Reading a minibinder's interface with a DUF2384 protein

The target is a DUF2384 domain-containing protein from Nocardioidaceae, possibly one domain of a longer chain. Its binding site is mostly helical, with strands and loops at the margins.

Target sequence: MPVNELAELLRPFWSEEKVCRELALAEHELRDLEAHDDILALPTSDPTPVNIYPVEQFERADGRVRVRPALQAVFRELRATDRWTVAIAALRTAAPELDDRTPLDAARDGVAPERLAAYARRLAAEWR

Starting design, a 63-residue minibinder: MRPPGSRPDRARERRERNFAPLLERLARHAPGVDPRAEGSLPAAMSAVLREIVRRYPRVLLED

Folding the sequences together gives this model.
């Protein structure tokens, strides 16, 4: 039985079908986002490979749902690491480089994507 | 051991301290993983998160 703490720490995630509906994507468009590191996906493999998608990466802008552009800069910098584990941990953790804010809160406060990317590069160098 | 003249380790140490509570809470849900045996905080975090996603993929989903 799942525990409430796990849901508190990590949920929510969307299925692929939900992502496609909310972002108005065809399946091949979702694959293109993944191929370009423009969306964070967590692989699962029981019993078949499927991805799940952390909801915090999305924003509603101009009546549409999209991946937050500032976080896309982070995902690209993490591509050479164990990317999704680094990204999930980073998204949940305040950083001194971001004035003790999480990357999500920093993005909401308008911190430049270049600053988030620099933080991600530092993590990538340290977290191989 | 850090090379002299490098950026001060204080930010890295504070960053690692900030990650430790998350790791401790997540590790409670990964009983097949001993985070202390992994040799570094990043390795421990990766092992714990991979075990959680392996065991509980449906719990993480929202409708």
């Amino acid at each position: 039985m799942p525990v409430n703490e796990l849901a508190e720490l990590l949920r929510p995630f969307w299925s692929e079908e939900k992502v496609c509906r909310e972002l108005a994507l065809a399946e091949h468009e979702l694959r293109d986002l993944e191929a370009h590191d423009d969306i964070l996906a967590l692989p699962t493999s029981d019993p078949t490979p499927v991805n799940i998608y952390p909801v915090e990466q999305f924003e509603r802008a101009d009546g549409r749902v999209r991946v937050r552009p500032a976080l896309q800069a982070v995902f690209r910098e993490l591509r050479a690491t164990d990317r999704w584990t680094v990204a999930i941990a980073a998204l949940r953790t305040a950083a001194p480089e971001l004035d003790d804010r999480t990357p999500l809160d920093a993005a909401r406060d308008g911190v430049a994507p270049e600053r988030l990317a620099a933080y991600a590069r530092r993590l990538a160098a340290e977290w191989r | 051991m850090r090379p002299p003249g490098s950026r001060p380790d204080r930010a890295r140490e504070r960053r690692e301290r900030n990650f430790a509570p998350l790791l401790e809470r997540l590790a409670r849900h990964a009983p097949g993983v001993d985070p202390r045996a992994e040799g570094s905080l990043p390795a421990a975090m990766s092992a714990v998160l991979r075990e959680i996603v392996r065991r509980y993929p449906r719990v993480l989903l929202e409708d």

The binder's first helix runs from target Pro96 and Glu97 past Ala89 to Leu9 and Glu5. Its second lies against target Trp127, Thr85 and Trp84, and its tail reaches Phe13. All structures and binding changes here are computed, not measured. Each candidate makes substitutions in the reference, the best binder so far, and is compared with it.

Q: What do R14E, P42R, M45L and S46T do to the starting design?

A: Predicted affinity is about unchanged, so the reference stays. Binder position 14 loses its salt bridge to target Asp100. Binder Arg42 adds a hydrogen bond to the target Trp127 backbone, Leu45 reaches that same tryptophan, and Thr46 hydrogen-bonds to target Asp82 and Thr85. These changes may cancel, or each may matter little.

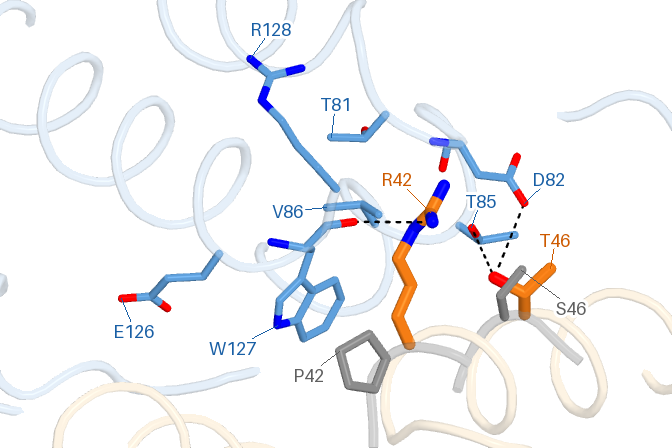
P42R and S46T near target Asp82, Thr85, Val86 and Trp127, with old side chains gray, new ones orange and target residues blue. Here and below, any dashes link polar atoms that lie close in one sampled model; some don't hold up in repeat predictions, and the text doesn't count them.

Q: How do L22M, I52F, Y56F and L61M fare?

A: They give a predicted loss and are dropped. Binder Met22 adds contact with target Arg92, and Phe52 with target Leu10. However, binder position 56 trades target Leu6 for Val3, Met61 leaves target Phe13, and binder His29 loses its hydrogen bond to target Glu5. Keeping side chains hydrophobic evidently does not guarantee the same fit.

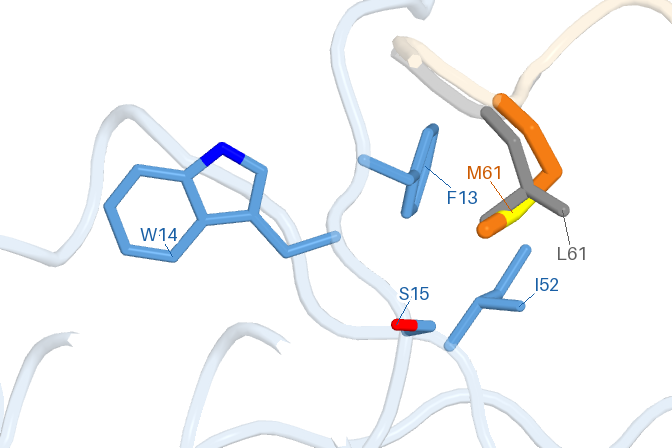
L61M beside target Phe13, Trp14, Ser15 and Ile52.

Q: What happens with I52K alone?

A: Predicted affinity decreases, and binder Ile52 stays. Like isoleucine, the lysine touches target Leu6, and it adds a salt bridge to target Glu5. But binder Arg25 loses its own bridge to Glu5, and binder Leu22 leaves target Ala89. The new charge may simply compete for an existing partner while suiting the nonpolar Leu6 less well.

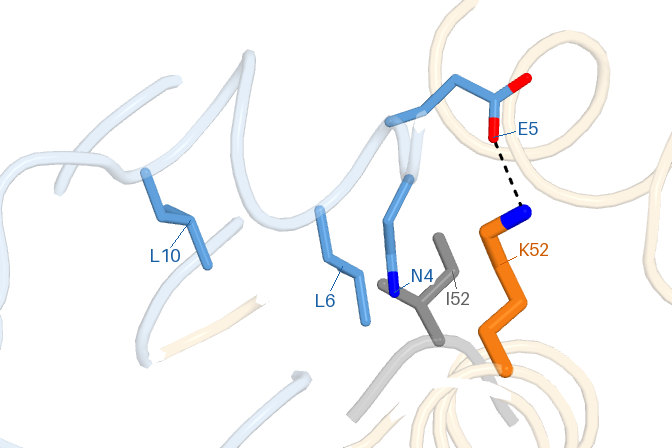
I52K with target Glu5, Leu6 and Leu10.

Q: What follows from L26W, L41N, R58H and L60F?

A: A large predicted loss rules them out, and the model cannot place the binder reliably. In the reference, binder Leu26 rests on target Leu9 and Leu10, and binder Leu60 on target Leu10 and Phe13. Aromatic rings might crowd these spots. Binder positions 41 and 58 have no steady target contacts to lose, but could affect the fold.

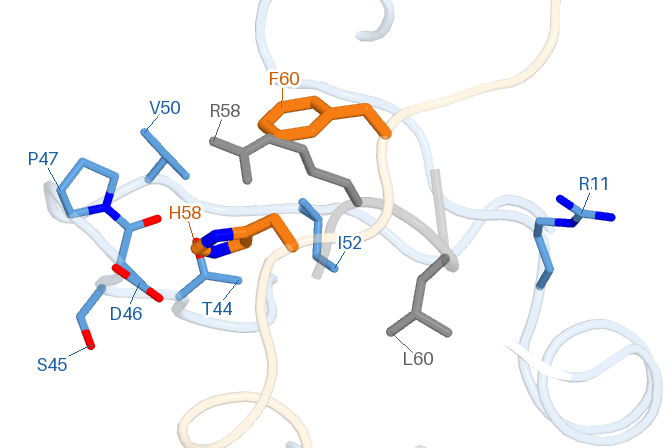
L60F and R58H overlaid on the earlier pose, near target Arg11, Thr44, Asp46 and Ile52.

Q: What does R14M do by itself?

A: The computed result is essentially level, so the reference is kept. Methionine preserves contact with target Pro96 but gives up the salt bridge to target Asp100. As with R14E, that bridge looks dispensable, perhaps because water competes for the charges.

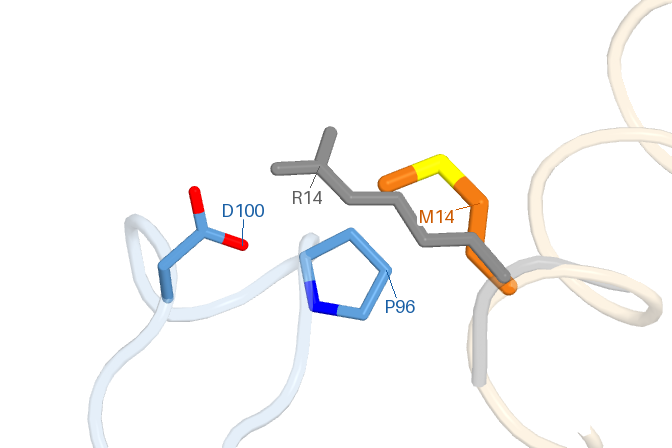
R14M beside target Pro96 and Asp100.

Q: How does D63N compare?

A: It brings a predicted gain and becomes the reference. Binder Asp63 only grazes target Lys18, and Asn63 has no steady partner, although binder Arg50 now meets target Thr85. Removing a negative charge may help against an acidic target, but the contacts offer no clear explanation.

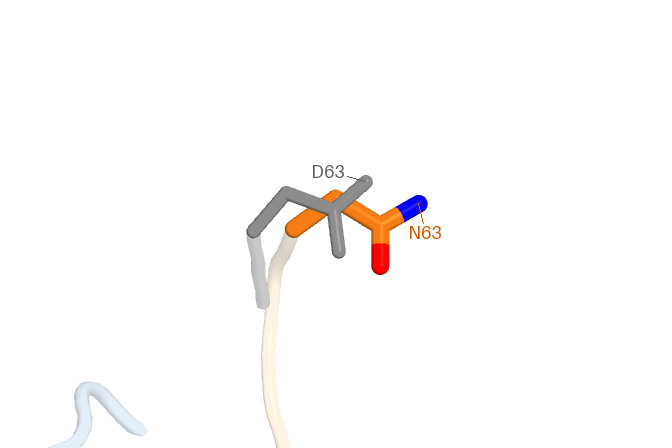
D63N, with no target residue close enough to draw.

Q: With Asn63 carried forward, what do R14I, F19D, R28K and L49E do?

A: The candidate is far less likely to bind, by the model, and is discarded without a dependable pose. In the reference, binder Phe19 sits among target Ala89, Ala90, Thr93, Leu123 and Trp127, while binder Leu49 lies against target Trp84, Thr85 and Ile88. Burying carboxylates in these largely nonpolar patches is probably costly, though neither substitution is tested alone.

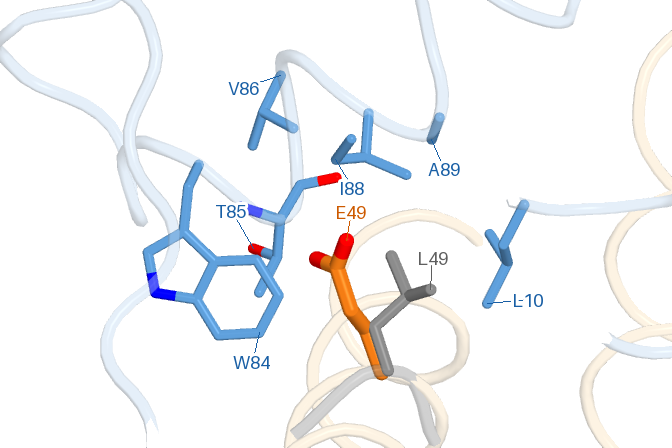
L49E overlaid on the earlier pose, among target Leu10, Trp84, Thr85 and Ile88.

Q: And R14H, R15W, L49R and L60Y?

A: Predicted affinity decreases sharply, the placement becomes uncertain, and the reference holds. Tryptophan cannot replace binder Arg15's salt bridges to target Glu97 and Glu126. Binder position 49 again carries charge toward target Trp84 and Ile88, this time positive. Either could contribute, as could the bulkier binder Tyr60.

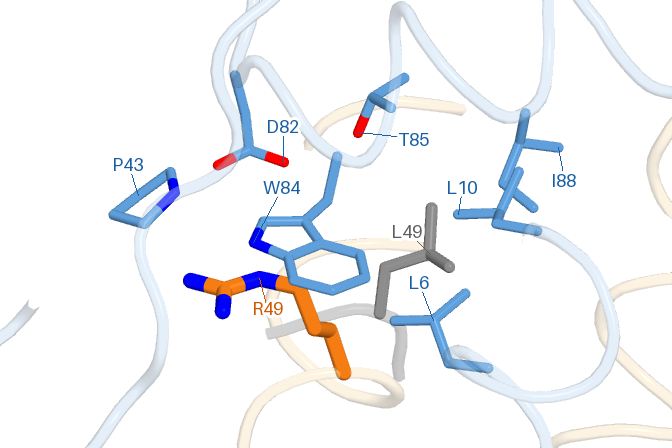
L49R near target Leu10, Trp84, Thr85 and Ile88.

Q: What is the effect of L26P alone?

A: It is computed to be strongly unfavorable and is rejected, with no reliable bound arrangement. Binder Leu26 contacts target Leu9 from within the first helix. Proline shortens that nonpolar reach and lacks the amide hydrogen a helix needs, so both packing and fold may suffer.

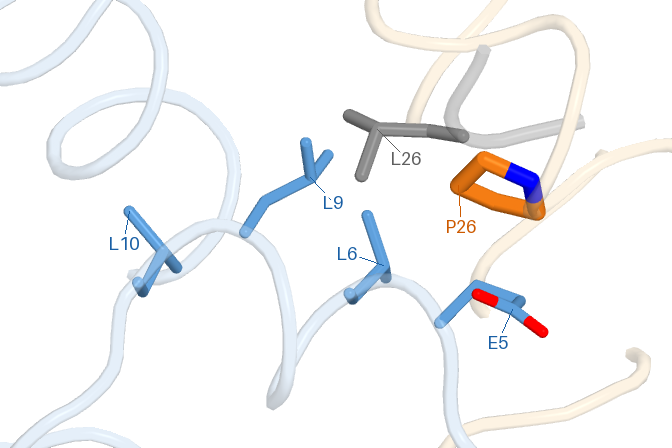
L26P near target Glu5, Leu6, Leu9 and Leu10.

Q: How do R12I, R25F, R28Y and L61I perform?

A: They underperform badly in silico, leaving the pose unresolved and the reference unchanged. Binder Arg25 and Arg28 normally pair with target Glu5, Arg25 also with Glu8, and binder Arg12 touches target Glu126. Stripping these positive charges plausibly weakens the match to acidic surfaces. Binder Ile61 might also fit differently around target Phe13 and Trp14.

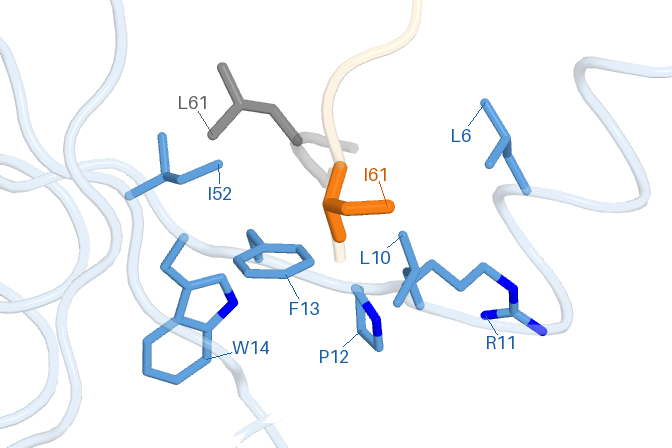
L61I overlaid on the earlier pose, near target Pro12, Phe13, Trp14 and Ile52.

Q: What comes of R15H, L22E, L26V and S46T?

A: The result is a large predicted loss with no trustworthy pose, and none is kept. Histidine is shorter than binder Arg15 and mostly neutral, a poor partner for target Glu97 and Glu126. Binder Glu22 would bring charge to target Ala89, and binder Val26 has less reach toward target Leu9. S46T appeared earlier in a neutral candidate, making it a weaker suspect.

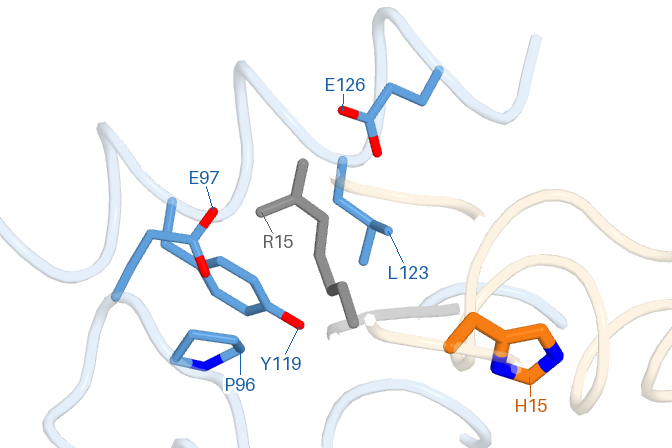
R15H overlaid on the earlier pose, with target Glu97, Tyr119 and Glu126.

Q: What does P42Y do?

A: Predicted affinity holds about steady, so binder Pro42 remains. Tyrosine keeps the contact with target Trp127 and adds hydrogen bonds to it and to target Glu126. Meanwhile binder Leu41 leaves Trp127, and binder Arg50 leaves target Thr85. Extra hydrogen bonds need not improve a prediction.

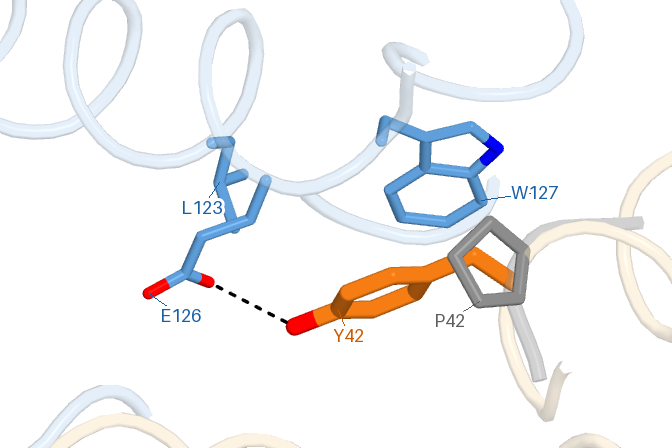
P42Y beside target Leu123, Glu126 and Trp127.

Q: What about R25A, P42D, R58E and L60M?

A: This candidate underperforms in silico and is set aside. The pose shifts: binder Asp42 leaves target Trp127 for Arg83, Trp84 and Thr85, Glu58 makes a backbone hydrogen bond to target Arg11, and Met60 reaches target Trp14 and Ser15. Binder Ala25 cannot bridge to target Glu5 or Glu8, and binder Leu26 loses target Leu9 and Leu10. The new contacts apparently fail to compensate.

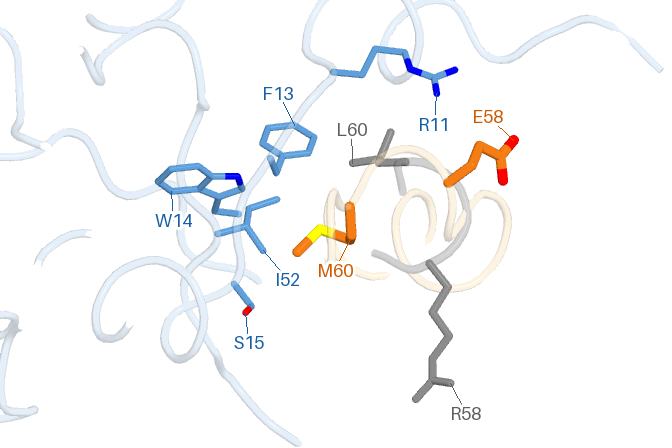
L60M and R58E near target Arg11, Phe13, Trp14 and Ile52, with the old binder overlaid on the new pose.

Q: How does the combination of L22F, L26Y, Y56F and E62Q fare?

A: Predicted affinity decreases greatly, and the reference stands. Binder Phe22 keeps target Ala89, Tyr26 trades target Leu10 for Glu5 and Leu6, and Phe56 spreads toward target Ala7, Leu10 and Leu42. But binder position 62 loses its contacts, including a backbone hydrogen bond to target Phe13, and binder Arg25 leaves target Glu8 and Leu9. The changed aromatics may displace the tail and first helix.

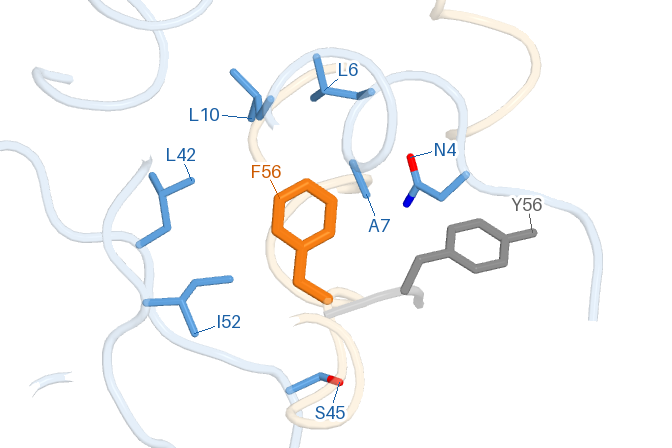
Y56F among target Leu6, Ala7, Leu10, Leu42 and Ser45.

Q: What do R2P, A11E, E24R and H29F produce?

A: They outperform the reference in silico, and all are carried forward. Binder Ala11 scarcely reaches target Glu97, whereas Glu11 contacts Pro96 and Glu97 and forms a salt bridge with target Arg122, despite Glu97's like charge. Binder Phe29 gives up histidine's hydrogen bond to target Glu5 but still lies against Glu5 and Leu6, the latter a natural partner for a nonpolar ring. Binder positions 2 and 24 make no steady target contact. No substitution can be credited individually.

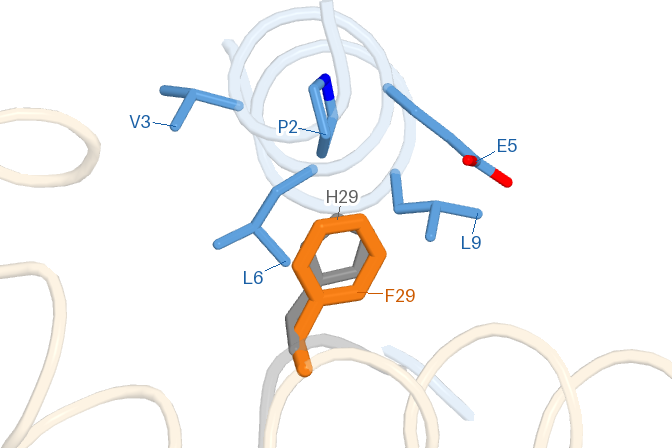
H29F near target Pro2, Glu5, Leu6 and Leu9.

Q: Against this reference, how do R15Y, F19H, L22S and S46E compare?

A: They are computed to be highly unfavorable, yield no settled pose, and are dropped. Binder Tyr15 lacks the charge to pair with target Glu97 and Glu126. Binder His19 and Ser22 put polar groups where hydrophobic ones covered target Ala89, and binder Glu46 could repel target Asp82.

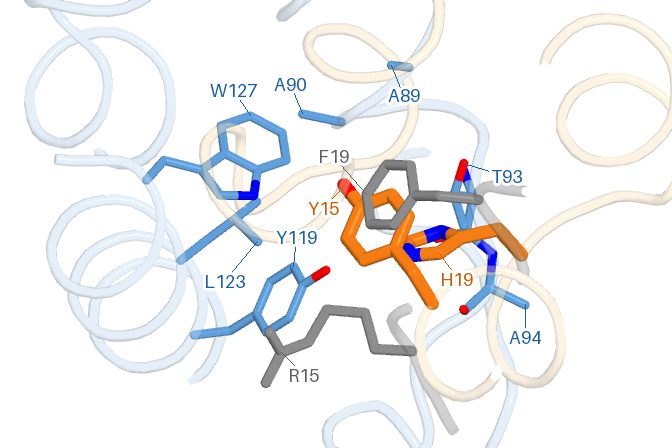
F19H and R15Y overlaid on the earlier pose, near target Ala89, Thr93, Tyr119 and Trp127.

Q: What happens with R14L, L26I, M45L and N63W?

A: A large predicted loss leaves the reference in place. Binder Ile26 only brushes target Leu9, and Leu45 swaps target Thr85 and Ala89 for Trp127. In this reference, binder Asn63 touches target Pro12 and hydrogen-bonds to the Phe13 backbone, and Trp63 does neither. Since changes at binder positions 14 and 45 were tolerated earlier, 26 and 63 seem likelier causes.

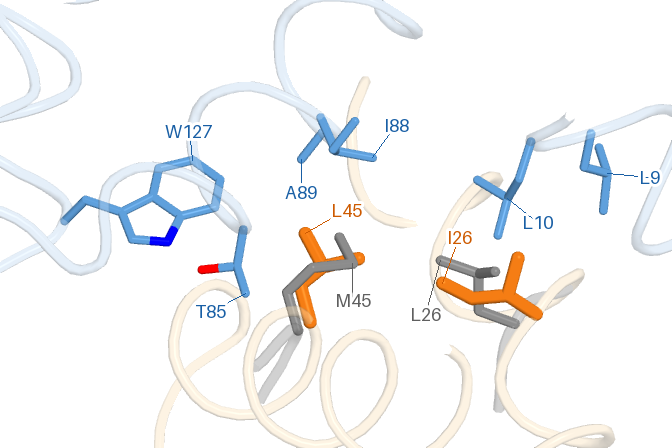
M45L and L26I with target Leu9, Thr85, Ala89 and Trp127.

Q: What is the effect of R15K, N18Y, R25A and S46R?

A: By the model, binding becomes much less likely, with no credible pose, so they are rejected. Binder Lys15 keeps the charge but may not span target Glu97 and Glu126 as arginine does. Binder Tyr18 replaces a hydrogen-bond partner of the target Ala94 backbone, Ala25 removes a bridge to target Glu5, and Arg46 may crowd target Thr85. Their shares cannot be separated.

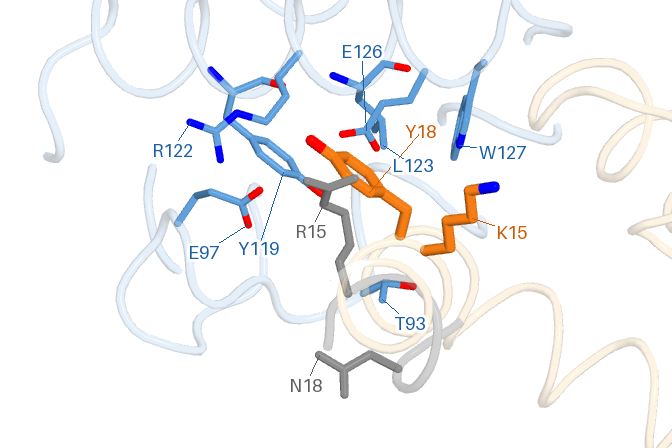
R15K and N18Y overlaid on the earlier pose, near target Thr93, Glu97, Tyr119 and Glu126.

The best design overall carries R2P, A11E, E24R, H29F and D63N. Its predicted binding is far better than the start's, and its modelled interface is confident.

Final sequence: MPPPGSRPDRERERRERNFAPLLRRLARFAPGVDPRAEGSLPAAMSAVLREIVRRYPRVLLEN

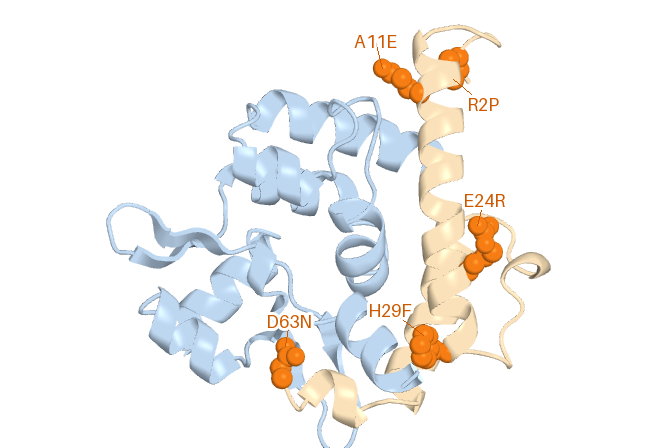
The final complex, with the target pale blue, the binder pale orange and side chains that differ from the start as orange spheres.

The predictions favor a hydrophobic center: binder Phe19 and Leu22 over target Ala89, Leu26 against target Leu9, Leu49 against target Trp84 and Ile88, and Ile52 on target Leu6. Around it, they favor binder Arg15 between target Glu97 and Glu126, Arg25 and Arg28 near target Glu5, and Leu60 and a neutral Asn63 near target Phe13. Binder Glu11 by target Arg122 and Phe29 by target Leu6 are supported only as part of a group, while binder positions 14 and 42 tolerate some variety.

The predictions disfavor proline at binder position 26 and lysine at 52, each tested alone. Evidence from combined substitutions also argues against other replacements for binder Leu26, charged or polar side chains at 19, 22 and 49, aromatics at 60, and giving up Arg15 or Arg25.